The target was an exosome protein from Archaea, possibly a single domain of it. Its binding site was a set of strands bearing arginines and hydrophobic side chains, flanked by acidic residues and by a loop carrying two aromatic rings. All structures here were computed, and each outcome is a prediction about binding rather than a measurement.

Target sequence: MMSSRVTPARMTLRAIVHATEDIEKVKKAIENVLGEKIELKTVRTKGYFGNEITILSGEVSKKKAIINLLTKIFSEKTNYEFLLSTLDDRIDEKLRLYIRLDKQEAYRGEMIVTEGDDVISLVISFNVYPKKKEILMKWLKELKKPHS

Starting binder, a helical minibinder of 93 residues: MRRRRRRKIRRRRRRRRRYRKELKKEWRKFRKKAKKKGKAAAIFAAQDELSIALSELDEALDNAEDEAEMDAIFIKALKKLVKAYKKLLKKSK

Structure prediction before any mutation:
């Protein structure tokens, strides 16, 4: 039946640059995740003690790039198992998917899903028909097909 | 002089680990509460707040002169984190 449909619409990413970090290394980690350079917005704000905090953010709207990224993340076995076991908690009422990747592993070129505190945060929105969470969840589970 | 410096560094390191553990405990308490309320977006915003709090704590502690100052820095970070979490639970209303 071809009546159900899931299409990624937009992905946003964010990374916090800690005061002790080289911002260029954090940009490299983001580029490794995306497989390309994109325009990154730099936001400087005040932290808990009045210190300046730097946040890098970016946006990807190309559907094929988002699908390729999701497929790459879900194809790694440990990521897949962790994501599936927590999937219901990662999707909000607006059908946005939340993934956090280890920032230091991303700098090394590895895409490791984590619930740690030093991360690149991804939020992916989807067009889903019918607009039901279980349809999005089923589509995400199918991103990794077990066979050669 | 070098032995005293190493003991001081180890004590500060242990205290820092304790503070970080306490902040992570607050995040876990928040996550449990937010899951019961079906607020997935709030859970992820709370992780961002934790990341900021931990980074700010580490930086401020590096400049602290004694353990009393370290405790004061930790208490301030904890209070601000708890306040941020209360705001996150109210935002979806």
């Amino acid at each position: 039946m071809m009546s159900s449909r899931v299409t990624p619409a937009r992905m946003t990413l964010r990374a916090i640059v800690h005061a002790t970090e080289d911002i260029e290394k954090v940009k490299k980690a983001i580029e490794n995740v995306l497989g390309e350079k994109i325009e990154l917005k730099t936001v400087r704000t005040k932290g808990y003690f009045g210190n300046e905090i730097t946040i890098l953010s970016g946006e990807v709207s190309k559907k094929k790039a988002i699908i390729n990224l999701l497929t790459k993340i879900f194809s790694e076995k440990t990521n897949y198992e962790f994501l599936l076991s927590t999937l219901d908690d990662r999707i909000d009422e607006k059908l946005r998917l939340y993934i956090r990747l280890d920032k230091q592993e991303a700098y090394r070129g590895e895409m490791i899903v984590t619930e740690g505190d030093d991360v690149i945060s991804l939020v992916i929105s989807f067009n889903v028909y019918p607009k039901k969470k279980e349809i999005l969840m089923k589509w995400l589970k199918e991103l990794k097909k077990p066979h050669s | 002089m070098r032995r005293r410096r190493r003991r001081k560094i180890r004590r500060r390191r242990r205290r820092r680990r304790r503070y970080r553990k306490e902040l992570k405990k607050e995040w876990r308490k928040f996550r449990k509460k937010a899951k019961k309320k079906g607020k997935a977006a709030a859970i992820f915003a709370a992780q961002d707040e934790l990341s900021i709090a931990l980074s700010e704590l580490d930086e401020a502690l590096d400049n602290a002169e004694d353990e009393a100052e370290m405790d004061a820095i930790f208490i301030k970070a904890l209070k601000k984190l708890v306040k941020a979490y209360k705001k996150l639970l109210k935002k979806s209303k």

The binder's second helix lay across the site, running from target D92, past Y98, R100 and R14, to the loop bearing Y48 and F49. The third helix also met that loop, while the first formed salt bridges to target D89 and D117. Each step was made on the template, the best design up to that point, and compared with it.

The first step, F44L in the second helix, was predicted to be deleterious. The phenylalanine had rested against target Y98 and R100, where a flat ring can meet both an aromatic side chain and an arginine. The leucine variant could not be placed on the target with confidence, so loss of the ring's contacts was only a plausible explanation. The template was unchanged.

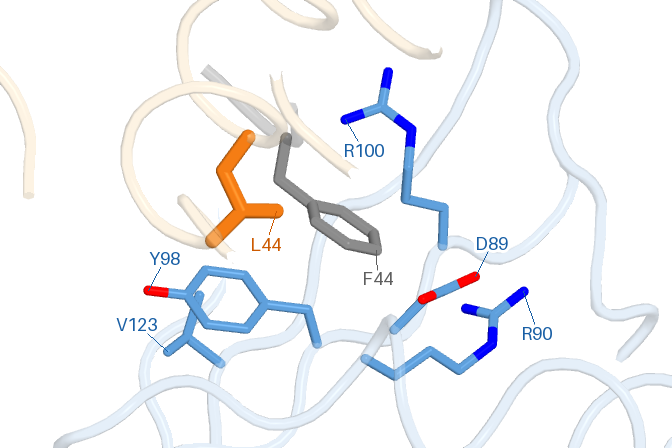
F44L, laid onto the earlier design's pose near target R90, Y98 and R100, with the old side chain gray, the new one orange and target residues blue. These views use one predicted model apiece and draw its polar contacts as dashes; only those that persist from model to model count as bonds in the text.

A40I, a turn earlier in the same helix, was predicted to be beneficial. The alanine had reached only target D92, whereas isoleucine contacted D89, R90, I91 and D92. Charged residues have nonpolar carbons too, and the larger branched side chain probably covered surface that a methyl group had left open. This design became the template.

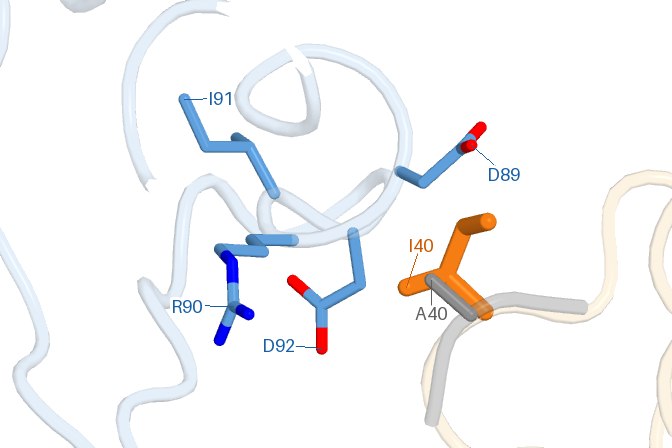
A40I beside target D89, R90, I91 and D92.

For R18K in the first helix, the prediction was neutral. Neither residue made a lasting contact with the target, and the positive charge was preserved, so there was little to change. The arginine stayed.

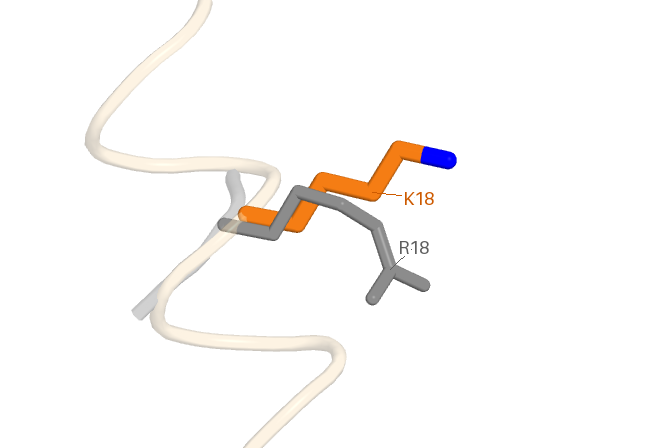
R18K, with no target residue close enough to be drawn.

E59Q, toward the far end of the second helix, was also predicted to be neutral and was not adopted. Glutamate and glutamine each only grazed target A19, which offered no charged partner to distinguish them.

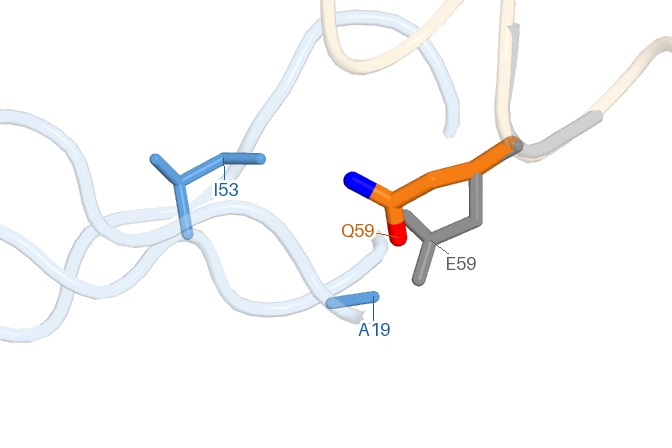
E59Q near target A19 and I53.

The next step, K35R in the first helix, left predicted binding essentially unchanged. Both side chains lay against target D89 and formed a salt bridge with it. Either long cation apparently served, and the lysine remained.

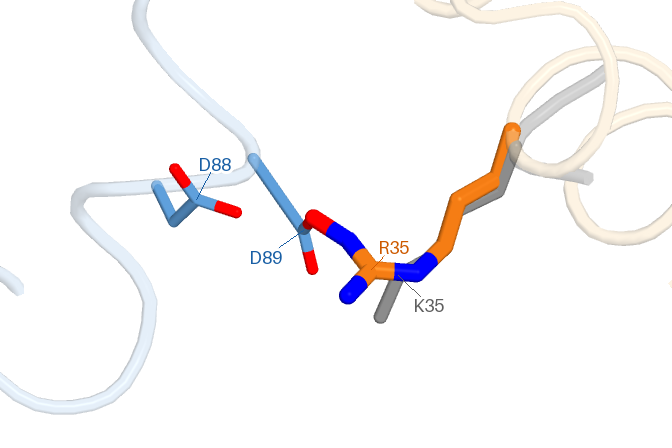
K35R beside target D88 and D89.

D48E in the second helix and A84D in the third were introduced together, and the pair was predicted to be beneficial. Binder D48 had bridged to target R14 and R100, while the longer glutamate bridged to R14 alone. At position 84, a faint contact with target Y48 became a hydrogen bond.

Elsewhere, binder K24 gained a salt bridge to target D117, and binder E56 a hydrogen bond to target N51. Binder Q47 and K80 lost hydrogen bonds to the target backbone, and binder A77 lost contact with target F49. The gain could not be assigned to either substitution alone, and both entered the template.

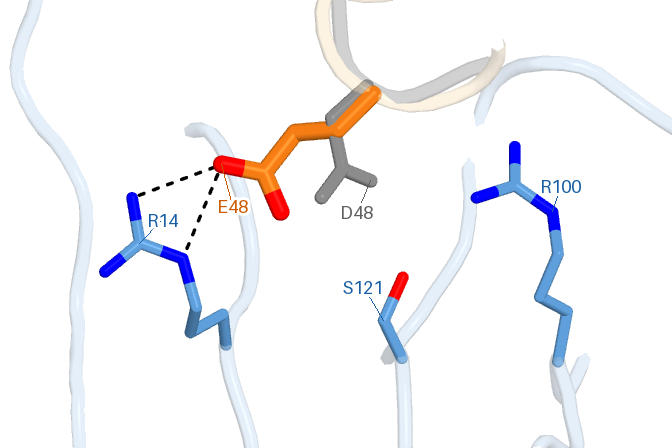
D48E among target R14, R100 and S121.

E48Q was predicted to be deleterious. The salt bridge to target R14 became a hydrogen bond, and binder E56 lost its bond to target N51, although binder I52 gained contact with target I53. Because glutamine has nearly the shape of glutamate, the result suggested that the negative charge itself mattered. The glutamate was kept.

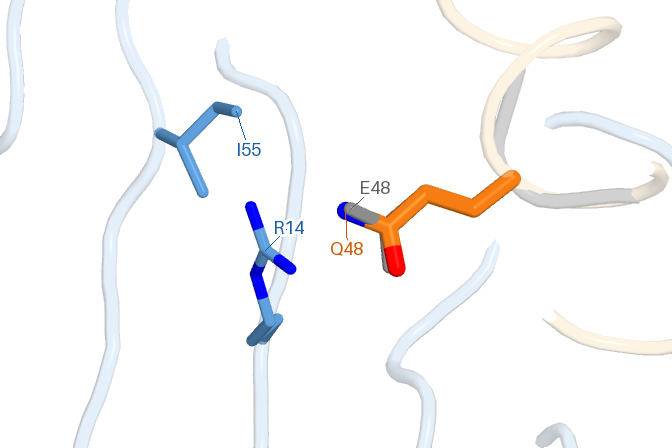
E48Q near target R14 and I55.

In the third helix, I73V had a neutral predicted effect. Valine still lay against target F49, so the extra carbon of isoleucine seemed dispensable. The template retained I73.

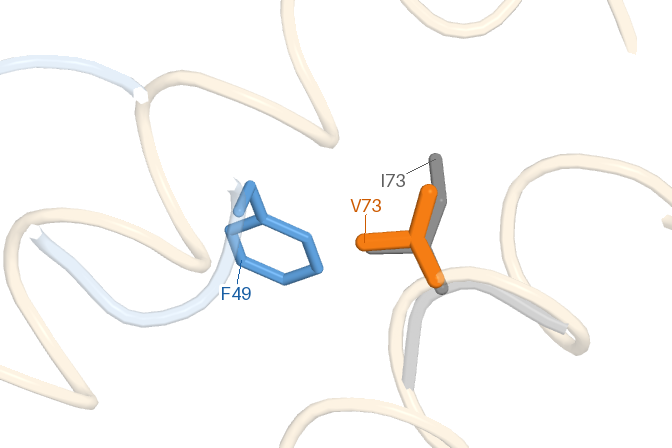
I73V against target F49.

F44P was predicted to be strongly deleterious and was discarded. In this template the phenylalanine contacted target R90, Y98 and R100, but the proline variant yielded no reliable bound arrangement. Proline removes the aromatic ring and also lacks the backbone NH needed for helical hydrogen bonding, so it may have disturbed the main binding helix as well.

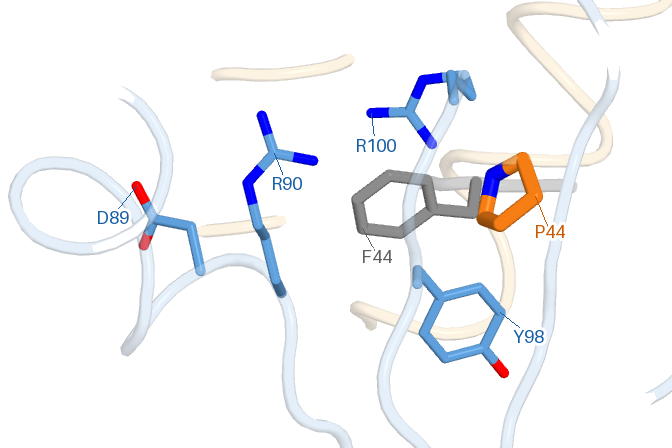
F44P near target D89, R90, Y98 and R100.

Q47D, in the second helix, likewise drew a strongly deleterious prediction. The glutamine had lain along target R100 and hydrogen-bonded to it, and the aspartate formed a salt bridge there, which by itself looked favorable. However, binder S51 lost its hydrogen bond to R100, and binder R31 came close to that same positive charge. The short carboxylate may have upset the polar network around the arginine, and it may also have been repelled by nearby target E115. Q47 stayed in place.

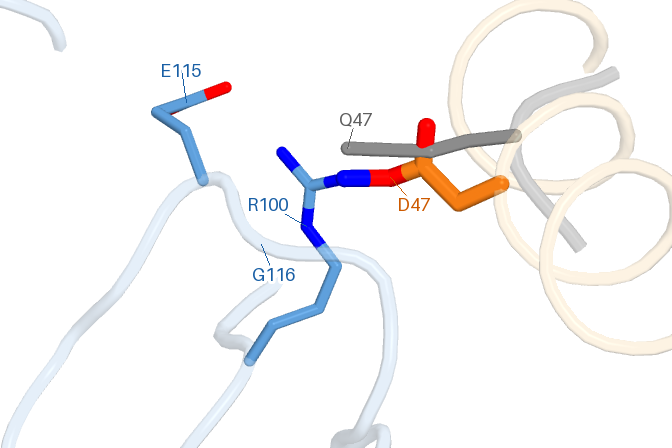
Q47D beside target R100, E115 and G116.

The combination of E48Y and L50W, both in the second helix, was predicted to be strongly deleterious. Binder E48 had supplied the salt bridge to target R14, while binder L50 had only brushed target D117. No dependable model of the variant complex emerged. Lost charge and added bulk were both possible causes, but their shares could not be separated, and neither substitution was kept.

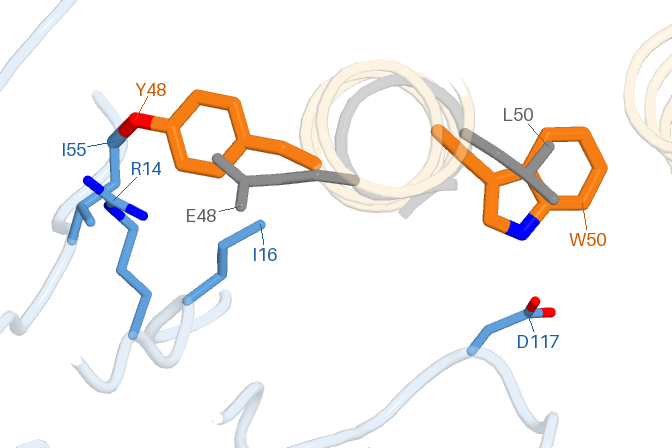
E48Y and L50W near target R14, I16, I55 and D117.

A deleterious effect was predicted for E48L. Leucine gave up the salt bridge and made only glancing contact with target R14 and I16. Binder I52 also lost contact with I16, and binder E56 its hydrogen bond to target N51. As with glutamine, an uncharged side chain seemed a poor partner for the arginine, and E48 remained.

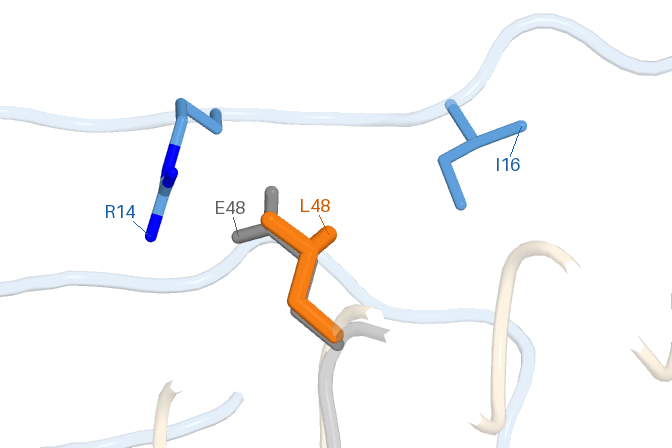
E48L near target R14 and I16.

E56W, in the second helix, was predicted to be neutral. The glutamate had contacted target G47, Y48, F49 and I53 and hydrogen-bonded to N51 and the backbone of Y48. Tryptophan lost those bonds but lay against all five residues, while binder E48 gained bonds to target R100 and S121. Broader contact may have offset the lost polar interactions. The template kept E56.

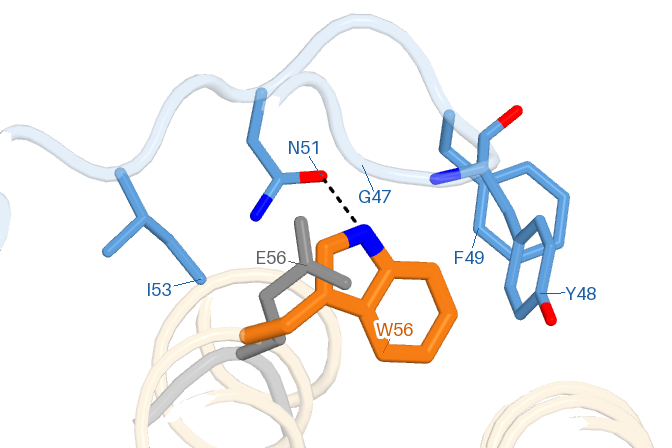
E56W among target G47, Y48, F49, N51 and I53.

D84S was neutral in the prediction and was not carried forward. Serine gave up the hydrogen bond to target Y48 and scarcely reached it, while binder K80 regained a bond to that residue's backbone. The aspartate's bond therefore appeared replaceable, which hinted, without proving it, that D48E had mattered more in the earlier pair.

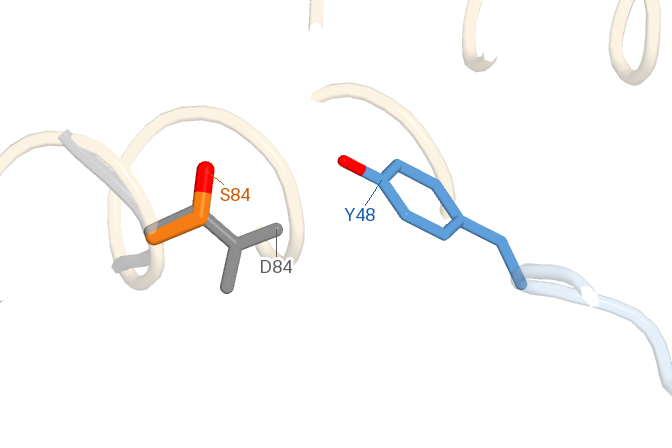
D84S near target Y48.

With K80F in the third helix, the predicted outcome was again neutral. Lysine and phenylalanine both rested against target Y48, and binder A77 and D84 added contacts with the aromatic loop. The lysine's hydrocarbon stem apparently served as well as a ring, and K80 was retained.

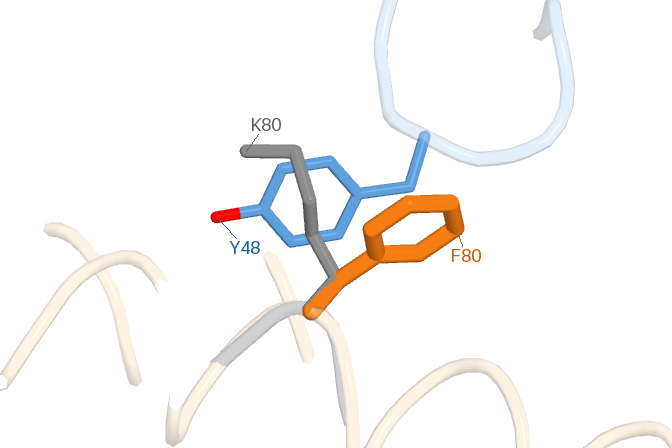
K80F against target Y48.

F44L, now made on a template containing I40, E48 and D84, was predicted to be deleterious. This time the complex could be examined: leucine kept contact with target Y98 but not with R90 or R100. Binder S51 and E56 each lost a hydrogen bond, and new bonds from binder A41 and E48 did not make up the difference. Hydrophobicity alone seemed insufficient where a ring could span the tyrosine and the arginines, so F44 stayed.

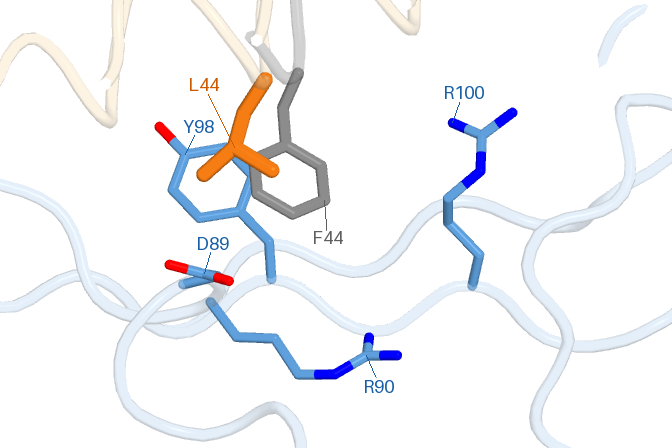
F44L near target D89, R90, Y98 and R100.

L54F, in the second helix, was predicted to be beneficial. Both side chains lay against target D117, so the local contacts did not explain the gain. Elsewhere, binder E48 added a salt bridge to target R100 and a hydrogen bond to S121, and binder E49 settled against target Y48, while binder R20, S55 and E56 each lost a polar contact. The larger ring may have adjusted how the helix sat, although the same E48 bonds had also appeared in variants that did not improve. This design became the template.

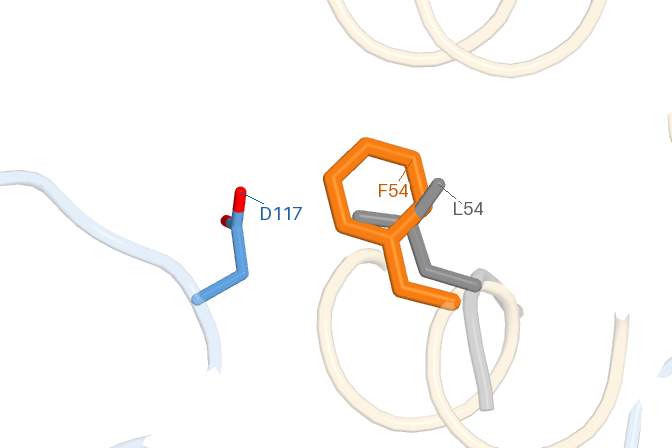
L54F against target D117.

For F44Y, the predicted effect was neutral. Tyrosine kept the contacts with target R90 and Y98 and also reached R100. Unlike leucine and proline, it preserved the aromatic ring, which probably explained why it was tolerated. The hydroxyl brought no evident advantage, and the phenylalanine remained.

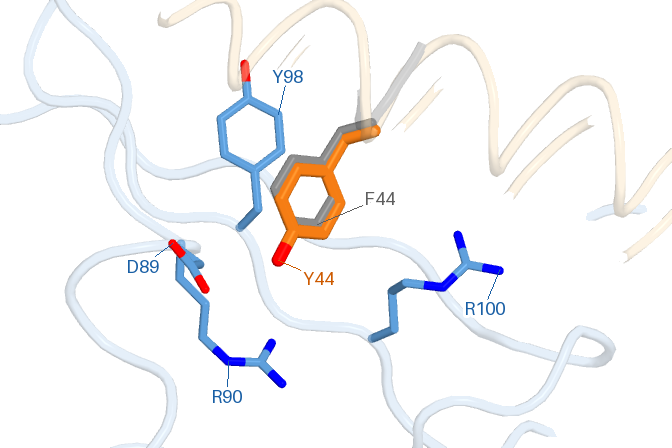
F44Y near target D89, R90, Y98 and R100.

The best design thus carried A40I, D48E, L54F and A84D. Its interface was modelled with confidence, and its predicted binding was far better than that of the starting design.

Final binder sequence: MRRRRRRKIRRRRRRRRRYRKELKKEWRKFRKKAKKKGKIAAIFAAQEELSIAFSELDEALDNAEDEAEMDAIFIKALKKLVKDYKKLLKKSK

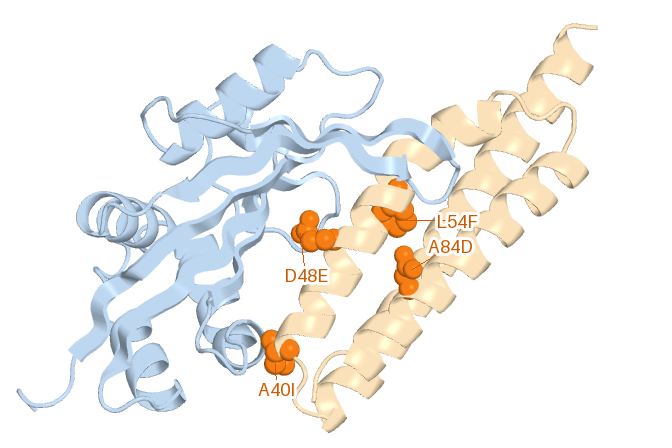
The whole final complex, with the target pale blue, the binder pale orange and the side chains that differ from the start as orange spheres.

Taken together, the predictions favored a binder whose second helix carried most of the interface. They favored an aromatic ring at binder position 44 against target R90 and Y98, a carboxylate at 48 facing target R14 and R100, and glutamine over aspartate at 47 beside R100. Larger hydrophobic side chains were preferred at two positions: isoleucine at 40 against the target's D89 to D92 stretch, and phenylalanine at 54 against target D117.

The target's Y48 and F49 loop was extensively covered but more permissive, accepting the alternatives tried at binder positions 56, 73, 80 and 84 with no predicted gain or loss. Lysine and arginine served equally at binder position 35 opposite target D89. The predictions argued against removing the ring at 44, especially for proline, against uncharged residues at 48, and against aspartate at 47, even though it formed a salt bridge.